# Editing a nanobody against acylphosphatase

Our target was acylphosphatase (acyP) from *Lacticaseibacillus paracasei*.

Target sequence: MVKLAKQIVVRGRVQGVGFRWATKMIADNLDISGTIENRSDGSVFIQAAGEPLNLAKFVAKVKAGPNPYANVSTYEEQPLEDVPNFRGFQVTG

Starting nanobody, numbered sequentially: QVQLVESGGGVVQPGRSLRLSCAASGFTFSRHDMGWYRQAPGKQRELVASISSSGGTTAYADSVKGRFTISRDNSKNTMYLQMNSLKPEDTAVYYCAKDLFTPMPGYMDYWGQGTQVTVSS

Modelled complex:
């Protein structure tokens, strides 16, 4: 089973609007593992791993905003070469 | 289990103030964004104010900006809404919500029973 992993940074109206927990719901439904946390610079940092098609769906939903209160103004990603052994999708910070 | 209990509602005249409280238990309060929603008779529930887990980022509906202030005390597991210069259009049941989830089946445990605020002359 081939899994891909990415790290993602999003900015915009992404903190204090329930972004992290809405994103966790999406990840759980798509069987995406990883982590999500708020950074002190106002961004949200995500590590996400899963089957390539599901990961693409996850990315599309994150870019679109995982709930009506979020607004993603910038989206950056980089591949993770070594796929960590994540246990589900966790809100870490 | 998650519990959210709102208090501080009442009947007041226009121009007066009320302070709502939301006492939280059953989860690590300091890790979660929180929000206040309100629902007036015959209207859909709307987000009034939200606050990040640390308290560092807040947002407000346009109709309440400058009059309402959301805050939290993570040491007391409590969120607050200071409502100044109240208007009749602020009349509603006010709900606190964990993680700004819209009330829906399976998420009823993430918002409280509500507290009534009535503003009338």
């Amino acid at each position: 089973m081939v899994k891909l992993a990415k790290q993602i940074v999003v900015r915009g109206r992404v903190q204090g609007v329930g972004f992290r927990w809405a994103t966790k719901m999406i990840a759980d439904n798509l069987d995406i593992s990883g982590t999500i946390e708020n950074r002190s610079d106002g961004s949200v940092f995500i590590q996400a791993a899963g089957e390539p098609l599901n990961l693409a769906k996850f990315v599309a939903k994150v870019k679109a905003g995982p709930n009506p209160y979020a607004n993603v103004s910038t989206y950056e990603e980089q591949p993770l070469e070594d796929v960590p052994n994540f246990r589900g999708f966790q809100v870490t910070g | 289990q998650v519990q959210l209990v709102e208090s501080g509602g009442g009947v007041v005249q226009p121009g007066r103030s009320l302070r709502l409280s939301c006492a939280a238990s059953g989860f690590t309060f300091s890790r979660h964004d929180m929000g206040w929603y309100r629902q007036a008779p015959g209207k859909q529930r709307e987000l009034v104010a939200s606050i990040s887990s640390s308290g560092g980022t807040t947002a407000y509906a346009d109709s309440v900006k400058g009059r309402f202030t959301i805050s939290r005390d993570n040491s007391k597991n409590t969120m607050y809404l200071q409502m100044n210069s109240l208007k009749p259009e602020d009349t509603a049941v006010y709900y606190c919500a964990k993680d700004l989830f819209t009330p829906m089946p399976g998420y009823m445990d993430y918002w409280g029973q509500g507290t009534q605020v009535t503003v009338s002359s």

Nothing here was measured; all structures and binding outcomes were computational predictions.

## H32S+D99F

With H32S+D99F, predicted binding came out weaker than for the incumbent, our starting design. Binder residues His32 in CDR1 and Asp99 in CDR3 had each hydrogen-bonded to the target's Trp21 and rested against it. The variant had no reliable pose. Serine's short reach and phenylalanine's lack of a polar group were both plausible causes.

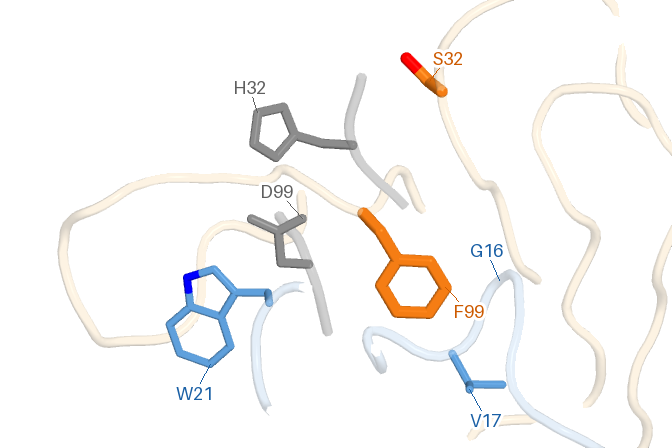
H32S+D99F near target Gly16, Val17 and Trp21, with old side chains gray, new ones orange and target residues blue. The close-ups each come from a single predicted structure, whose polar contacts are dashed; some don't hold up in repeat predictions, and the text doesn't count them.

## I51S+D99Y

The prediction for I51S+D99Y was a worse binder than the incumbent. The binder's Ile51, in CDR2, had only grazed target Gly16, while its Asp99 had engaged target Trp21. No trustworthy placement emerged. Tyrosine may have crowded the tryptophan, or serine may have loosened the nanobody's own packing.

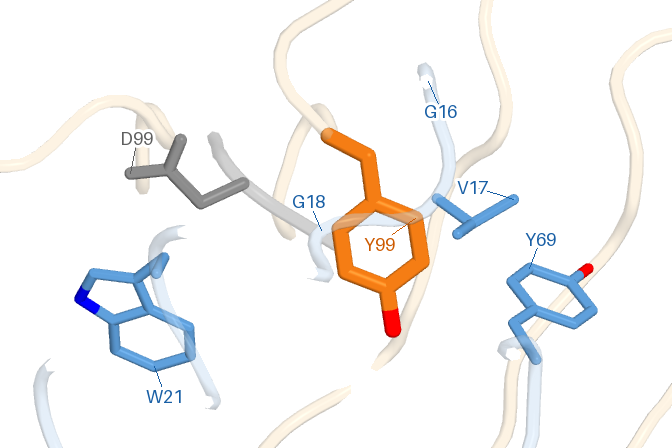
D99Y near target Gly16, Val17, Gly18, Trp21 and Tyr69.

## H32F+L100R

We would expect H32F+L100R to bind more weakly than the incumbent. The binder's Leu100, in CDR3, had lain against target Val17 and Tyr69, a greasy patch presumably ill suited to arginine's charge. Phenylalanine, meanwhile, could not reproduce the histidine's hydrogen bond to target Trp21. The pose was uncertain, and neither edit could be blamed alone.

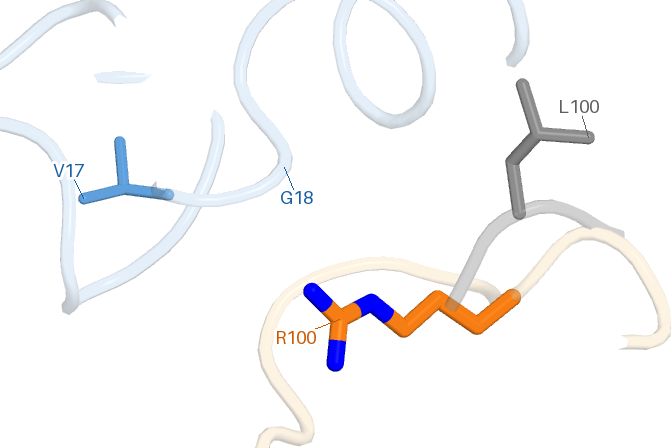
L100R near target Val17 and Gly18, with the old binder overlaid on the new pose.

## H32Y+A59N

With H32Y+A59N, predicted binding improved greatly, and this variant became the incumbent. The binder's Tyr32 still leaned on target Trp21, though without histidine's hydrogen bond. In CDR2, where Ala59 had made no consistent contact, Asn59 hydrogen-bonded to the backbone of target Gln15.

The pose also shifted, letting binder Thr57 touch that glutamine and hydrogen-bond to it. The larger ring, the added polar contacts or both could have supplied the gain.

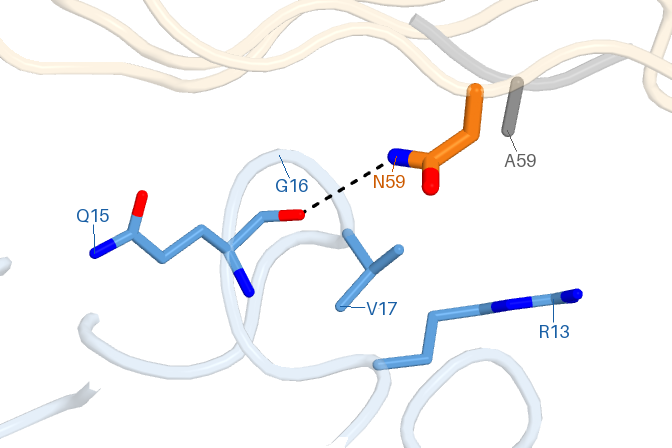
A59N near target Arg13, Gln15, Gly16 and Val17.

## D33S

With D33S, computed binding came out far weaker than for the incumbent. Consider how much the binder's Asp33 had been doing from CDR1: it nestled against target Gly16 and Gly18, hydrogen-bonded to the backbone of Val17 and Gly18, and formed a salt bridge with target Arg20. Serine gave no dependable pose, plausibly because a neutral hydroxyl could not satisfy both the backbone and the arginine.

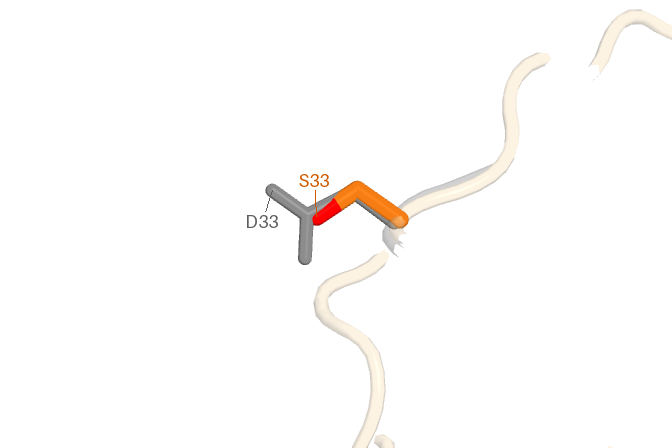
D33S, with the old binder overlaid on the new pose.

## T57I

T57I was predicted to be a roughly neutral change, so the incumbent stayed. The binder's Ile57 still touched target Gln15 but gave up threonine's hydrogen bond, and binder Asn59 lost its bond to the same residue. New CDR3 contacts with target Ala22, Asn67 and Tyr69 may have compensated.

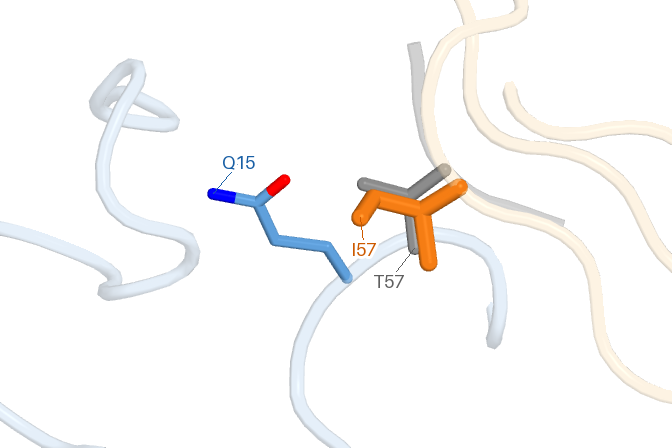
T57I beside target Gln15.

## T57Q

We would expect T57Q to bind more weakly than the incumbent, though with some doubt. Like isoleucine, the binder's Gln57 touched target Gln15 without a hydrogen bond. Binder Asn59 switched its bond from the backbone of target Gln15 to that of Gly16, and binder Tyr107 came away from target Met25. Since isoleucine had been tolerated, losing threonine's hydroxyl seemed an insufficient explanation.

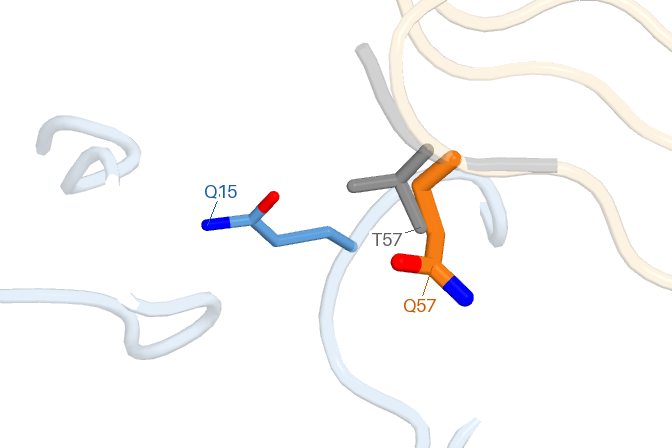
T57Q beside target Gln15.

## D99L

With D99L, modelled binding weakened sharply. In the incumbent, Asp99 sat against target Trp21, although its earlier hydrogen bond was gone. Leucine left the complex without a credible pose. Contact alone did not explain this, but all the replacements tried here were bulkier and uncharged, suggesting a need for aspartate's compact, polar character.

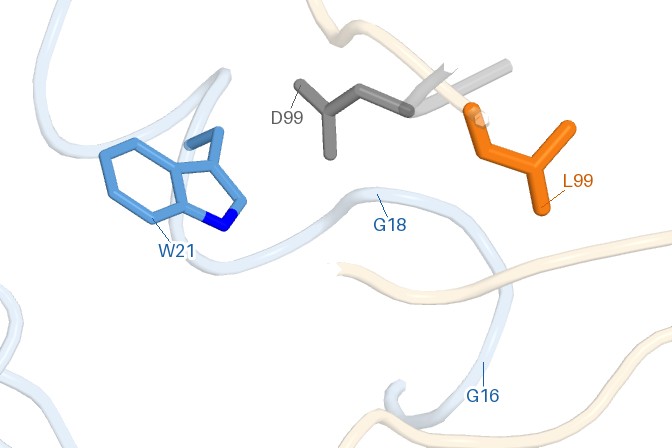
D99L near target Gly16, Gly18 and Trp21.

## T57Y

With T57Y, predicted binding came out slightly stronger than for the incumbent, and the edit was carried forward. The binder's Tyr57 lost threonine's hydrogen bond to target Gln15 but kept the contact, and it reached target Gly42, touching it and hydrogen-bonding to its backbone. Elsewhere, binder Asn59 gained a bond to the backbone of target Gly16, and binder Met104 met target Ile26. Tyrosine's longer reach may have supplied the small advantage.

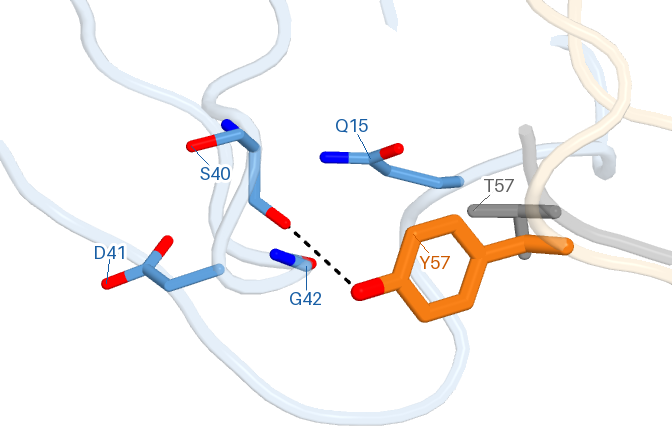
T57Y near target Gln15, Ser40, Asp41 and Gly42.

## S53D+M104E

The prediction for S53D+M104E was a better binder, and it became the incumbent. In the binder's CDR2, Asp53 replaced serine's hydrogen bond to target Arg20 with a salt bridge. In CDR3, Met104 had rested on the target's helical Ala22, Met25 and Ile26. Glu104 kept the latter two contacts, adding a hydrogen bond to target Asn29 and a salt bridge to target Lys61.

Notice that both edits put an acid beside a positive charge. That pairing likely helped, although we could not divide the credit.

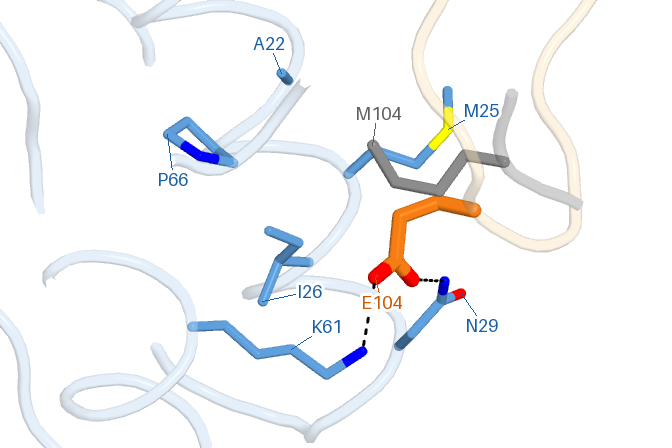
M104E near target Ala22, Met25, Ile26, Asn29, Lys61 and Pro66.

## Y32N+D53S

We would expect Y32N+D53S to bind far more weakly than the incumbent. The binder's Asn32 scarcely reached target Trp21, where tyrosine had rested, and its Ser53 offered target Arg20 a hydrogen bond in place of the salt bridge. Binder Arg31 also lost hydrogen bonds to target Trp21 and Val91. New contacts elsewhere apparently could not make up for removing both ring and charge.

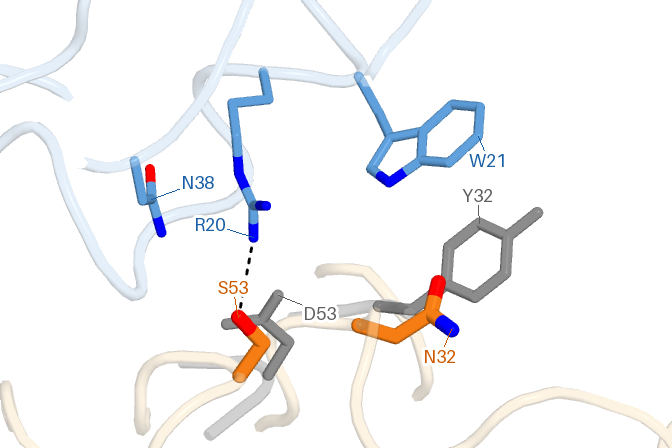
Y32N+D53S near target Arg20, Trp21 and Asn38.

## D33E+D53S

With D33E+D53S, computed binding weakened greatly, and no convincing pose emerged. The binder's Asp33 and Asp53 had both formed salt bridges with target Arg20. Serine removed one charge; glutamate kept the other, but its extra length may have spoiled the fit against the target's Gly16–Gly18 loop. Glutamate was never tested alone.

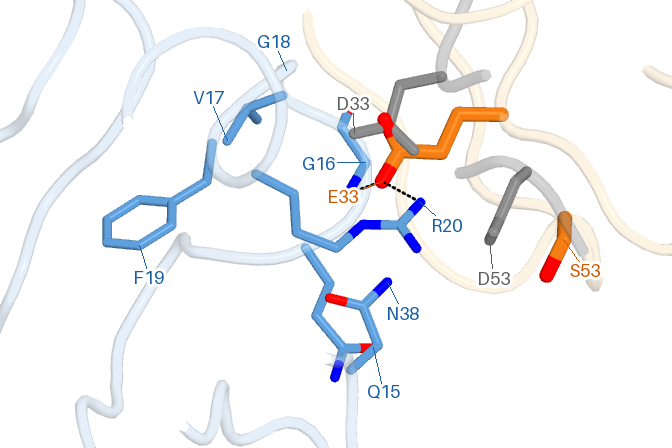
D33E+D53S near the target's Gln15–Arg20 stretch and Asn38.

## I51N+T102L

With I51N+T102L, predicted binding came out far weaker than for the incumbent. The binder's Asn51, like isoleucine, only brushed target Gly16, while its Leu102 touched target Met25 in place of threonine's partner, Ala22. Binder Asn59, Leu100 and Phe101 lost contacts with target Val17, Gly18 and Tyr69, respectively, though others formed. These exchanges did not clearly explain so large a drop; a polar residue at position 51 might have disturbed the nanobody's core.

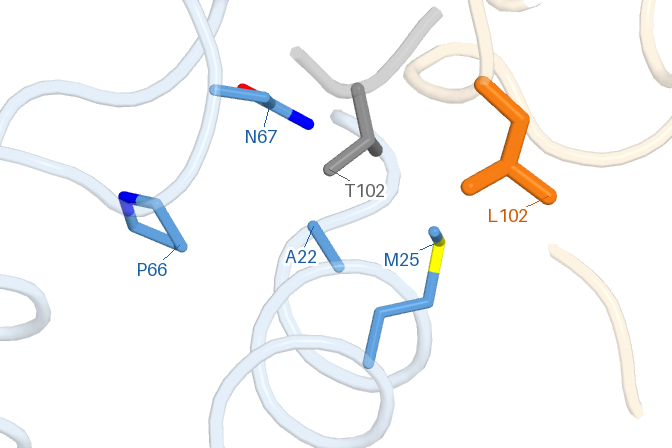
T102L near target Ala22, Met25, Pro66 and Asn67.

## Y32I

Y32I was predicted to be a far worse binder than the incumbent. The binder's Ile32 still touched target Trp21, but the backbone of neighbouring Arg31 lost its hydrogen bond to that tryptophan. Binder Asn59 and Leu100 also left target Val17, despite gains elsewhere. Hydrophobic contact alone seemed inadequate; tyrosine's flat ring may have positioned CDR1 in a way that a branched side chain could not.

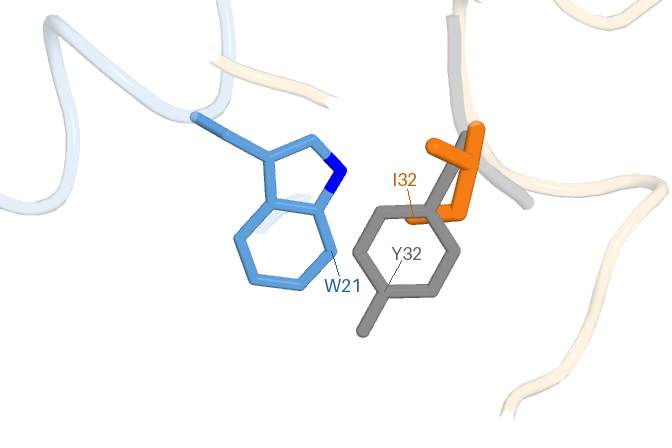
Y32I beside target Trp21.

## H32Y+S53D+T57Y+A59N+M104E

The best design overall carried these five edits and was predicted to bind far better than the start.

Final sequence: QVQLVESGGGVVQPGRSLRLSCAASGFTFSRYDMGWYRQAPGKQRELVASISDSGGYTNYADSVKGRFTISRDNSKNTMYLQMNSLKPEDTAVYYCAKDLFTPEPGYMDYWGQGTQVTVSS

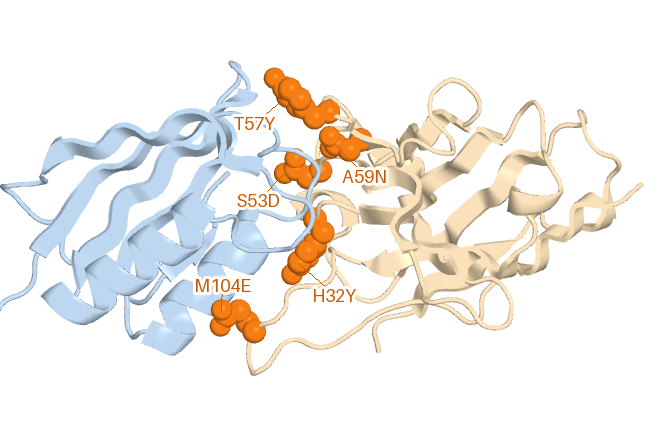
The final complex, with the target pale blue, the binder pale orange and the edited side chains as orange spheres.

So what did this target want? The predictions favored a binder with Asp33 against the target's Gly16–Gly18 loop and Arg20, and with aromatic Tyr32 and compact Asp99 beside target Trp21. Binder Tyr37, Leu47, Leu100 and Phe101 supplied a largely hydrophobic surface for target Tyr69.

Around that centre, the predictions favored acids at binder positions 53 and 104, introduced together, facing target Arg20 and Lys61. They slightly preferred tyrosine at 57, while Asn59 was supported only in company with Tyr32. They disfavored serine at 33, nonaromatic residues at 32 and bulky, uncharged ones at 99. On the less direct evidence of paired edits, they also argued against glutamate at 33, polar residues at 51, arginine at 100 and leucine at 102.